# Substitutions in a nanobody against a DUF4468 domain-containing protein

Target, a DUF4468 domain-containing protein from Nonlabens sp. YIK11: MSVNAQELTEKFTVNSEGVNGQIVIEAEGSAMELYQNAKRHLQDRFVNPDNAILLDMEGETLRYKAFSPTLWTYKAMLVSADYYLGYVMTIDFKDGRMRLTYSNMESRSKFSDGTRAGYDLDQTIKGLYRKNGKITSRFEGMPEAFENYMNLEALIIKSGSQGETKKDDW

Starting binder, a nanobody, with both chains numbered sequentially: DVQLVESGGGLVQPGGSLRLSCAASESISGINPYAWYRQGPGEQRELVAVITSAGSTNYADSVKGRFTISRDNAKNMVYLLMSNLRPEDTAVYYCNRGEDDPWGQGTQVTVSS

Predicted complex (target, then binder):
């Protein structure tokens, strides 16, 4: 991948203070160019774009609902659970920049017995930390895993909005 | 650290019942599961029952069908209802959050005629 997290001037954070879900990223192009490229990118990415795209204001805003792949696995005490992120992404476009906003963020879980649950992500992350700031050991890497996914998604959106899609001649 | 205080143990006859309580100093509404353990004389501590944040439960084979773990998030309590108690259930019982917190003093359960 030609894009990495070092290209973001602002980054999403997931830590003991909770979740920061809004950033501004710089991108070359007019608002309309960024919008058109991002929309094409999203349509190519989703199996069913009509279900995923919640709002489409031409040249101004795209909003979509998505789920990450498994980001963290818990195995202990006769239980196993996979955790992933459910969210809404809003992309607001202006000349030379985009504002990315996560909302409705949930830590979604799938347990080995088939049980599923969802909890507010900010509350979930804060609840992993003890009063002394130490994270519960079985979830030690979970905040970083969620943070990495959130920033990778921002880079993918940036790349898609700048038309970084391979074109094949045939 | 989270303080977990066990209570409700005592002396009971075989076939009897007890309900153990685990009071937490912080909210238990997060994604961490909670469990009861026990340690008999000269034995290693063993897992007895677990309850997840979603309410799913699992039990050691030796207590399945006789013990019930439950939780009350509003009261920050985890419970273990023990029924049809046997002398083999005699132990100090502890609750913990996946062994992440220091072990408390526990609560003694003695099943004897």
């Amino acid at each position: 991948m030609s894009v990495n997290a070092q290209e973001l001037t602002e980054k999403f954070t997931v830590n003991s203070e909770g979740v920061n879900g809004q950033i501004v990223i710089e991108a070359e192009g007019s608002a309309m160019e960024l919008y058109q490229n991002a929309k094409r990118h999203l349509q190519d990415r989703f199996v069913n774009p009509d279900n995923a795209i919640l709002l489409d204001m031409e040249g101004e805003t795209l909003r979509y609902k998505a789920f990450s792949p498994t980001l963290w696995t818990y195995k202990a005490m006769l239980v196993s659970a996979d955790y992933y992120l459910g969210y809404v992404m809003t992309i607001d476009f202006k000349d030379g920049r985009m504002r990315l906003t996560y909302s409705n963020m949930e830590s979604r879980s799938k347990f080995s017995d088939g049980t599923r649950a969802g909890y507010d992500l900010d509350q979930t992350i804060k609840g992993l930390y003890r009063k002394n700031g130490k994270i519960t050991s079985r979830f030690e890497g979970m905040p970083e895993a969620f943070e990495n996914y959130m920033n990778l998604e921002a880079l993918i959106i940036k790349s898609g909005s700048q038309g970084e899609t391979k074109k094949d001649d045939w | 650290d989270v303080q977990l205080v066990e209570s409700g143990g005592g002396l009971v006859q075989p076939g009897g019942s007890l309900r153990l309580s685990c009071a937490a100093s912080e909210s238990i509404s997060g994604i961490n599961p909670y469990a009861w353990y026990r340690q008999g004389p000269g034995e290693q501590r063993e897992l007895v029952a677990v309850i997840t944040s979603a309410g799913s439960t699992n039990y050691a084979d030796s207590v399945k069908g006789r013990f019930t773990i439950s939780r009350d998030n509003a009261k920050n309590m985890v419970y273990l209802l023990m029924s049809n108690l046997r002398p083999e259930d005699t132990a100090v019982y502890y609750c913990n959050r996946g062994e992440d917190d220091p072990w408390g003093q526990g609560t003694q359960v003695t099943v004897s005629s």

The structures and the direction of every change in binding were predicted computationally, and none was confirmed by measurement.

## Round 1: S to V at position 53, N to F at position 58, D to H at position 100

This triple variant is thought to have left the binder less able to bind the target than its parent, the best design so far and here the starting one. The parent stayed. In CDR2, the backbone of S53 hydrogen-bonded to the target's Y119, while the side chain of N58 bonded to the backbone of L78. In CDR3, D100 bonded to S137. The variant's own contacts could not be read reliably. H lacks the full negative charge of D, which may have mattered beside a target surface rich in R and K, but three changes came together and none can be singled out.

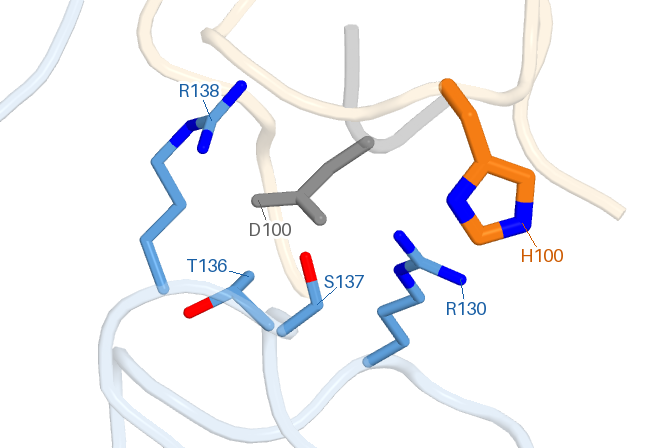
D to H at position 100, laid onto the earlier design's pose, with the old side chain in gray, the new one in orange and the target's R130, T136, S137 and R138 in blue. In every panel, a dashed line is a polar contact in that particular model; the text goes by what most predictions agree on, which may be fewer bonds.

## Round 2: P to K at position 33, T to P at position 52

The effect of this pair on predicted target engagement was a large reduction relative to the parent, which was kept. P33, in CDR1, had rested against the target's Y74 and M77. T52, in CDR2, had sat against V79 and F111. No dependable placement emerged for the replacements. K would have brought a positive charge to a largely nonpolar spot, a plausible cost, though the share owed to P at position 52 is unknown.

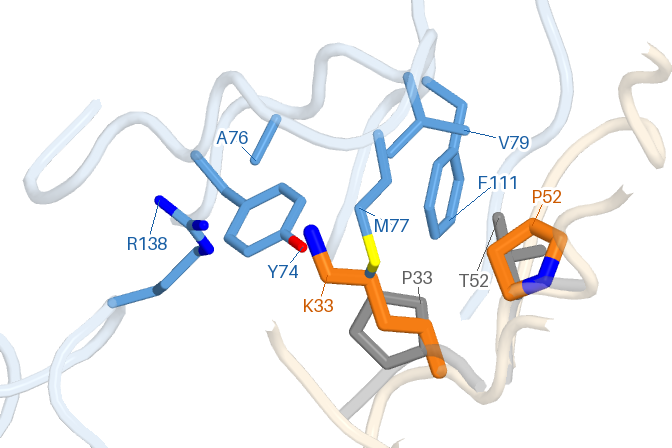
P to K at position 33 and T to P at position 52, laid onto the earlier design's pose, near the target's Y74, A76, M77, V79, F111 and R138.

## Round 3: S to H at position 56, Y to S at position 59

This pair of CDR2 substitutions seemed to hurt predicted binding, and the parent carried on unchanged. S56 had hydrogen-bonded to D113 and T115 on the target, whereas Y59 only grazed L78. The new contacts were too uncertain to describe. H can also form hydrogen bonds, so the known contacts do not explain the loss, nor do they show which substitution caused it.

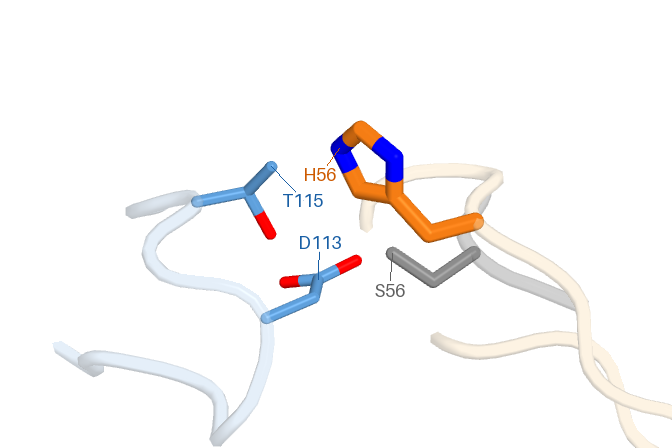
S to H at position 56, beside the target's D113 and T115.

## Round 4: E to D at position 26, S to T at position 53, N to D at position 58

The triple variant is thought to have left the binder less able to bind the target, so the parent was retained. E26, in CDR1, had lain against the target's K131. S53 and N58, in CDR2, had held Y119 and L78 as before. Again, the variant's contacts could not be trusted. E to D kept the negative charge and S to T kept the hydroxyl. N to D, which added a charge, was the sharpest chemical change and perhaps the likeliest problem, but the round does not isolate it.

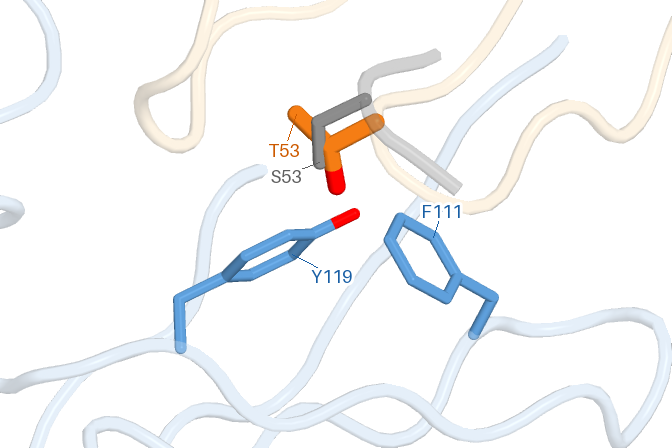
S to T at position 53, near the target's F111 and Y119.

## Round 5: I to S at position 31

The effect of this single substitution on predicted target engagement was a reduction relative to the parent, which remained in place. I31, in CDR1, had reached into a mostly nonpolar pocket formed by the target's Y83, T124, L128, F139 and M142. Where S would sit was unclear. S is smaller and more polar than I, so it probably filled that pocket less well.

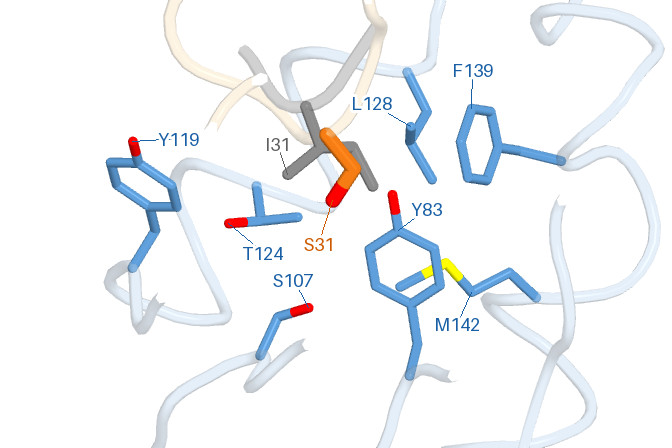
I to S at position 31, with the target's Y83, S107, Y119, T124, L128, F139 and M142.

## Round 6: G to D at position 98, E to D at position 99

This CDR3 pair seemed to help predicted binding, and the double variant became the new parent. Before, G98 had offered only a backbone hydrogen bond to the target's R138, and E99 had scarcely met that same residue. Afterwards, D98 formed a salt bridge with R130, hydrogen-bonded to both the side chain and the backbone of S137, and touched T136. D99 formed a salt bridge with R138. N32 and D100 gave up their contacts with T136. The likely gain was negative charge placed against two positive target residues, although the two substitutions were not separated.

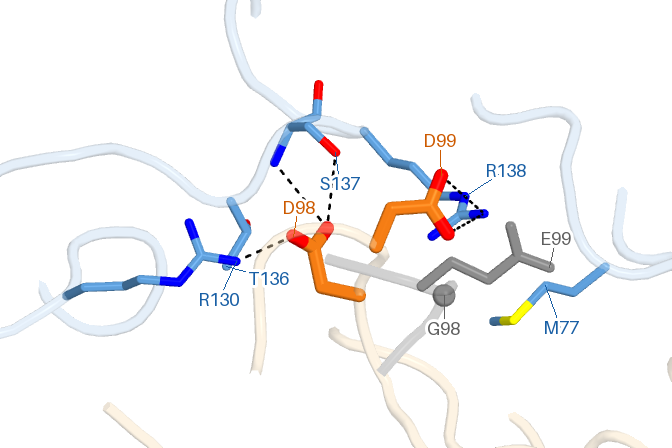
G to D at position 98 and E to D at position 99, with the target's M77, R130, T136, S137 and R138.

## Round 7: E to S at position 26

The variant is thought to have left the binder less able to bind the target, and the round 6 design stayed as parent. E26, in CDR1, had only a marginal contact with the target's K131, and S26 had no lasting one. Elsewhere, D98 lost its salt bridge with R130, and P33 and A35 moved off M77. D1 gained a hydrogen bond to the backbone of K131, and V50 gained contact with L78. Removing a negative charge near K131 may have been unfavorable, but so slight a contact explains the result only in part.

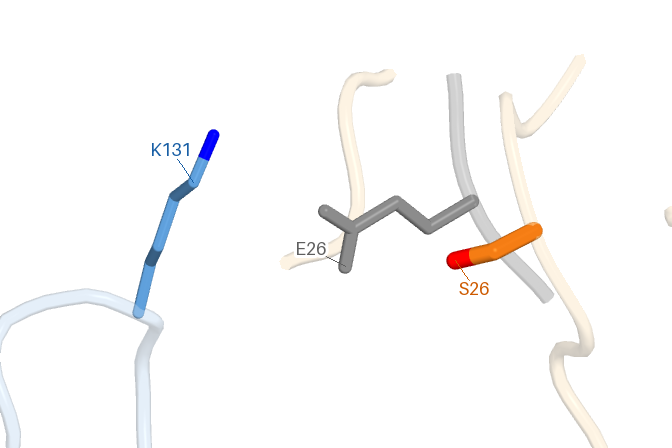
E to S at position 26, near the target's K131.

## Round 8: A to S at position 54

The effect of this substitution on predicted target engagement was a reduction relative to the parent, which was not replaced. In CDR2, A54 had rested against the target's F111. S54 kept that contact and added a hydrogen bond to T115. D100 gained a bond to S137, while D98 lost one to the same residue and A35 lost M77. An extra hydrogen bond did not ensure a better prediction. Perhaps the polar S was less at ease than A beside aromatic F111.

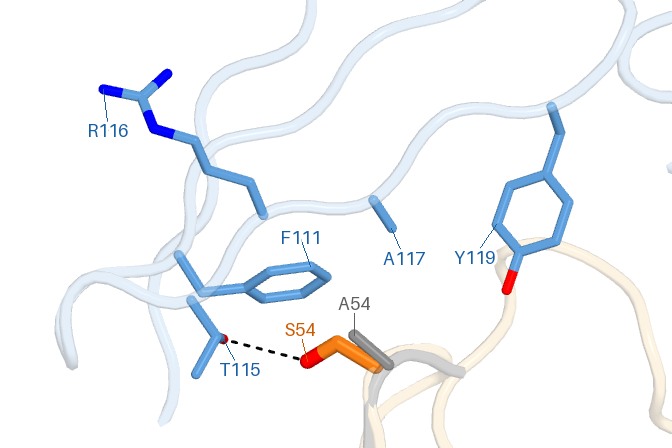
A to S at position 54, with the target's F111, T115, R116, A117 and Y119.

## Round 9: I to G at position 31, A to P at position 54

This pair seemed to hurt predicted binding, and the parent again held its place. I31 had touched Y83, Y119, T124, L128, F139 and M142 on the target. G31 kept only a backbone hydrogen bond to Y83. P54, by contrast, held F111 and added T115 and A117. In CDR3, R97 and D100 gained hydrogen bonds to the backbone of G127 and to S137, while D98 lost its bond to the backbone of S137. G has no side chain to fill the pocket, which probably outweighed the wider contact at position 54, though the pair was tested only together.

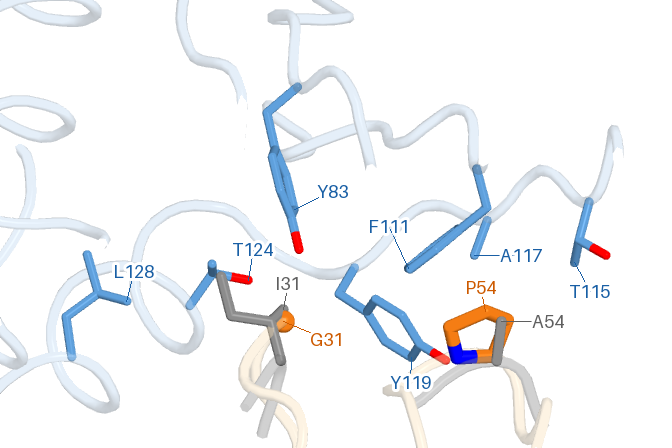
I to G at position 31 and A to P at position 54, with the target's Y83, F111, T115, A117, Y119, T124 and L128.

## Round 10: N to F at position 32

The variant is thought to have left the binder better able to bind the target, and it became the new parent. N32, in CDR1, had barely met the target's G127, T136 and F139. F32 settled firmly against L128, T136 and F139. D100 gained hydrogen bonds to the side chain and backbone of S137, while D98 lost its backbone bond there, I31 lost Y119 and A35 lost M77. A large aromatic side chain probably suited the nonpolar surface of L128 and F139 better than polar N did.

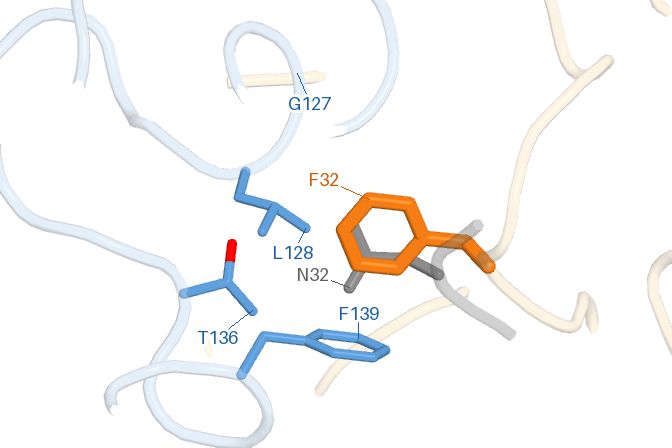
N to F at position 32, with the target's G127, L128, T136 and F139.

## Round 11: S to Q at position 56

The effect of this substitution on predicted target engagement was negligible: the variant was comparable to the parent, which was kept. S56, in CDR2, had hydrogen-bonded to D113 and T115 on the target. Q56 bonded to S112 instead and lay against D113. Both side chains are polar and uncharged, so one set of polar contacts may simply have stood in for the other.

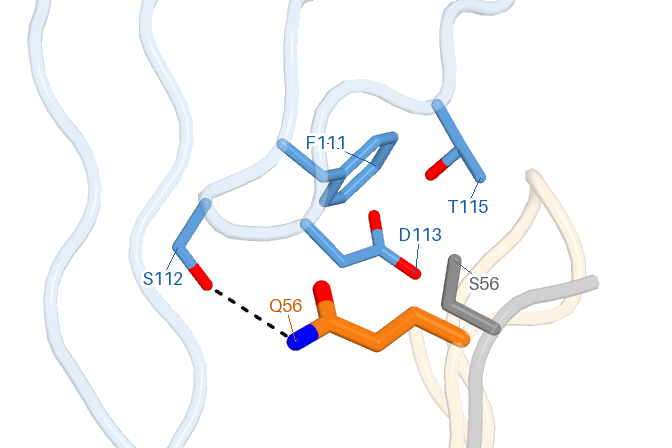
S to Q at position 56, with the target's F111, S112, D113 and T115.

## Round 12: S to Y at position 29, Y to S at position 59

This pair seemed not to matter for predicted binding, and the parent did not change. S29, in CDR1, had only brushed Y119 on the target, whereas Y29 lay against Y119 and Q123. In CDR2, position 59 had a marginal contact with L78 both before and after. N58 lost its hydrogen bond to the backbone of L78. The new aromatic contact may have been offset by that loss, but the pair leaves the separate effects unknown.

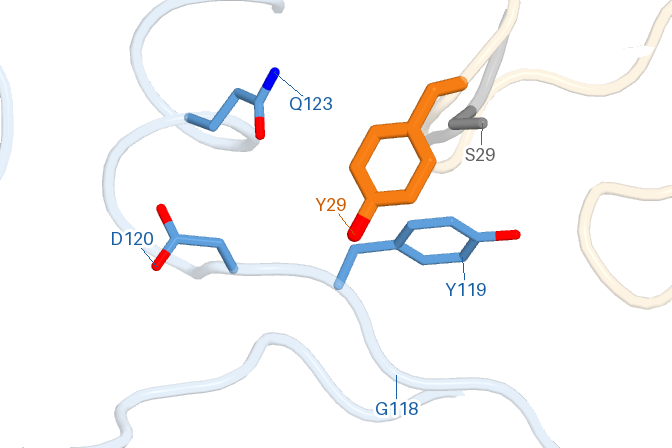
S to Y at position 29, with the target's G118, Y119, D120 and Q123.

## Round 13: S to Y at position 29, A to E at position 35, A to P at position 54

The triple variant is thought to have left the binder better able to bind the target, and it replaced the parent. Y29 again lay against the target's Y119. At the end of CDR1, A35 had barely reached M77, while E35 formed a salt bridge with R138. In CDR2, P54 kept F111 and added T115 and A117. Y37 gained a hydrogen bond to R138 and I31 regained Y119. V50 exchanged M77 for L78, P33 also left M77, and D100 lost its bond to the backbone of S137. The new opposite-charge pairing at R138 is a plausible contributor, but the credit cannot be divided among the three.

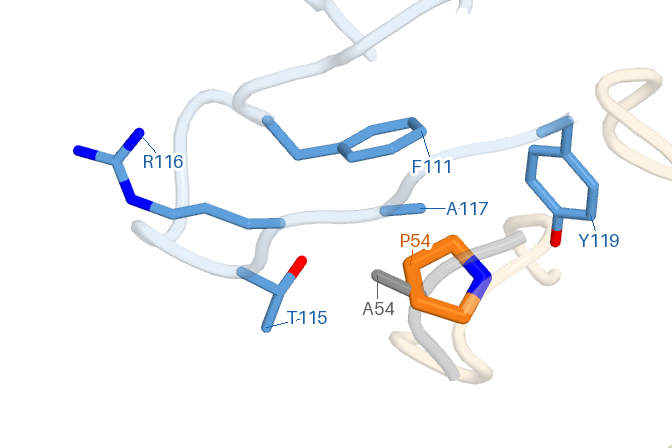
A to P at position 54, with the target's F111, T115, R116, A117 and Y119.

## Round 14: S to N at position 56, D to Q at position 100

The effect of this pair on predicted target engagement was a large reduction relative to the parent, which was retained. N56 kept the hydrogen bonds to the target's D113 and T115 and gained closer contact with T115. In CDR3, D100 had formed a salt bridge with K134, and the uncharged Q100 merely skimmed R130. D99 also lost packing against R138, while F32 gained contact with G127. Loss of the charge at position 100 is the more likely cause, though the two substitutions were not tested apart.

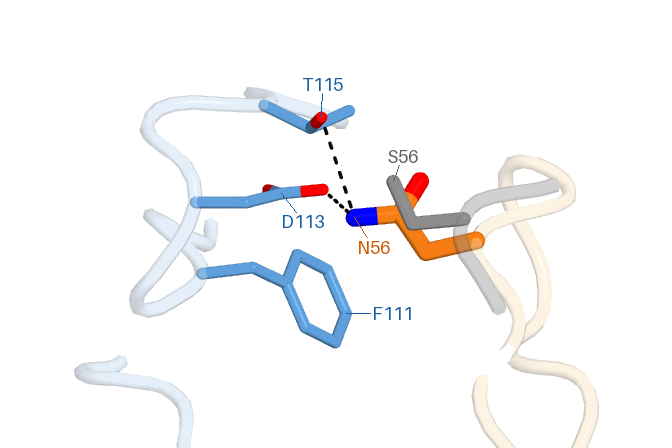
S to N at position 56, with the target's F111, D113 and T115.

## Round 15: S to D at position 56

This single substitution seemed to hurt predicted binding badly, so the parent stood. S56 had hydrogen-bonded to D113 and T115 on the target. D56 lost both bonds and placed its negative charge close to that of D113. Repulsion between like charges is the probable reason.

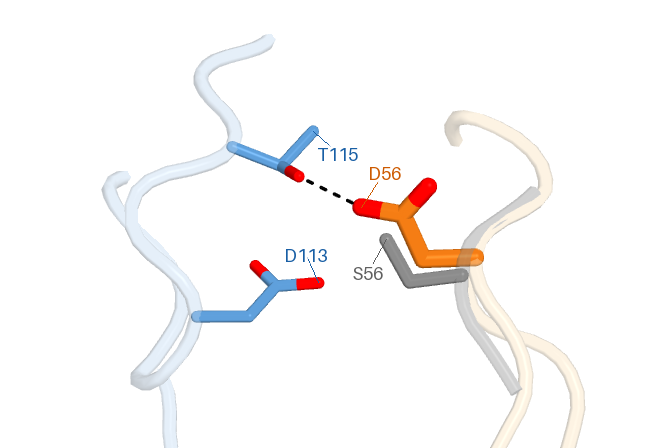
S to D at position 56, with the target's D113 and T115.

## Round 16: N to R at position 58

The variant is thought to have left the binder just as able to bind the target, and the parent was not replaced. N58, in CDR2, had touched the target's L78 and hydrogen-bonded to its backbone. R58 kept the contact with L78 but exchanged the hydrogen bond for a salt bridge with D113. The gain in charge pairing probably balanced the lost bond.

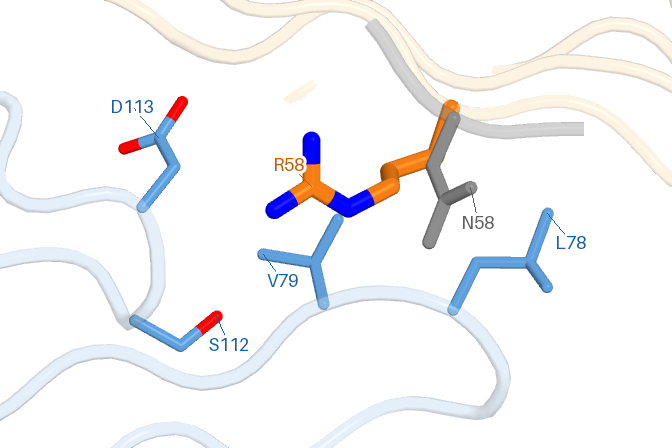
N to R at position 58, with the target's L78, V79, S112 and D113.

## Round 17: T to A at position 52, R to G at position 97

The effect of this pair on predicted target engagement was a large reduction relative to the parent, which was kept. T52, in CDR2, had lain against the target's V79 and F111, and the smaller A52 kept only F111. At position 97, in CDR3, both R and G just grazed R138. D1 lost its contacts with R130 and K131, while V2, E26 and Y29 picked up contacts with R130, K131 and Q123. The smaller side chain at position 52 may have contributed, but the contacts do not fully explain so large a drop.

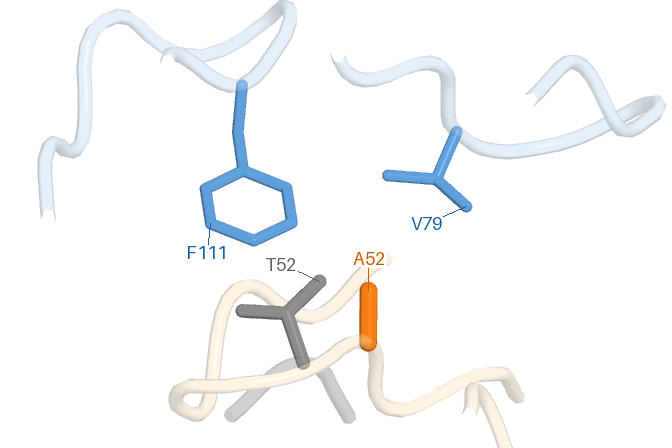
T to A at position 52, with the target's V79 and F111.

## The best design

The best design was the round 13 variant. It carries Y29, F32, E35, P54, D98 and D99, and its predicted binding was far better than that of the starting nanobody.

Final binder: DVQLVESGGGLVQPGGSLRLSCAASESIYGIFPYEWYRQGPGEQRELVAVITSPGSTNYADSVKGRFTISRDNAKNMVYLLMSNLRPEDTAVYYCNRDDDDPWGQGTQVTVSS

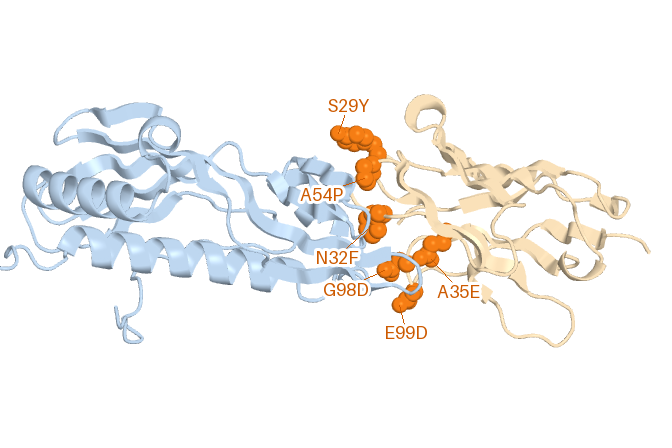
The whole final complex, with the target in pale blue, the binder in pale orange and the side chains that differ from the start as orange spheres.

## What this target wants from a binder

The predictions favor nonpolar side chains in CDR1 facing the target's Y83, L128, F139 and M142. I suited position 31: S alone was worse, and G was worse in a pair. F at position 32 was better on its own. Y at position 29 reached Y119, but its value is unsettled, since it was tested only in combinations, one neutral and one improved.

Against the basic residues R130, K134 and R138, the predictions favor acidic side chains. D at positions 98 and 99 helped as a pair, and E at position 35 arrived within an improved triple. D at position 100 looks worth keeping, because H and Q both appeared in weaker variants, though never alone. Near K131, E at position 26 was favored over S.

In CDR2, the surface around F111 and V79 calls for close-fitting side chains with little added polarity. At position 54, S was worse than A, while P appeared in one weaker pair and one improved triple. T at position 52 is the cautious choice, since both variants replacing it, each a pair, fell far behind.

Beside D113, the predictions favor a side chain without negative charge. S and Q were comparable at position 56, and D was far worse. N and R were comparable at position 58. The chief things to avoid are an acid facing D113, a small or polar replacement for I31, and the loss of acidic groups facing the basic residues.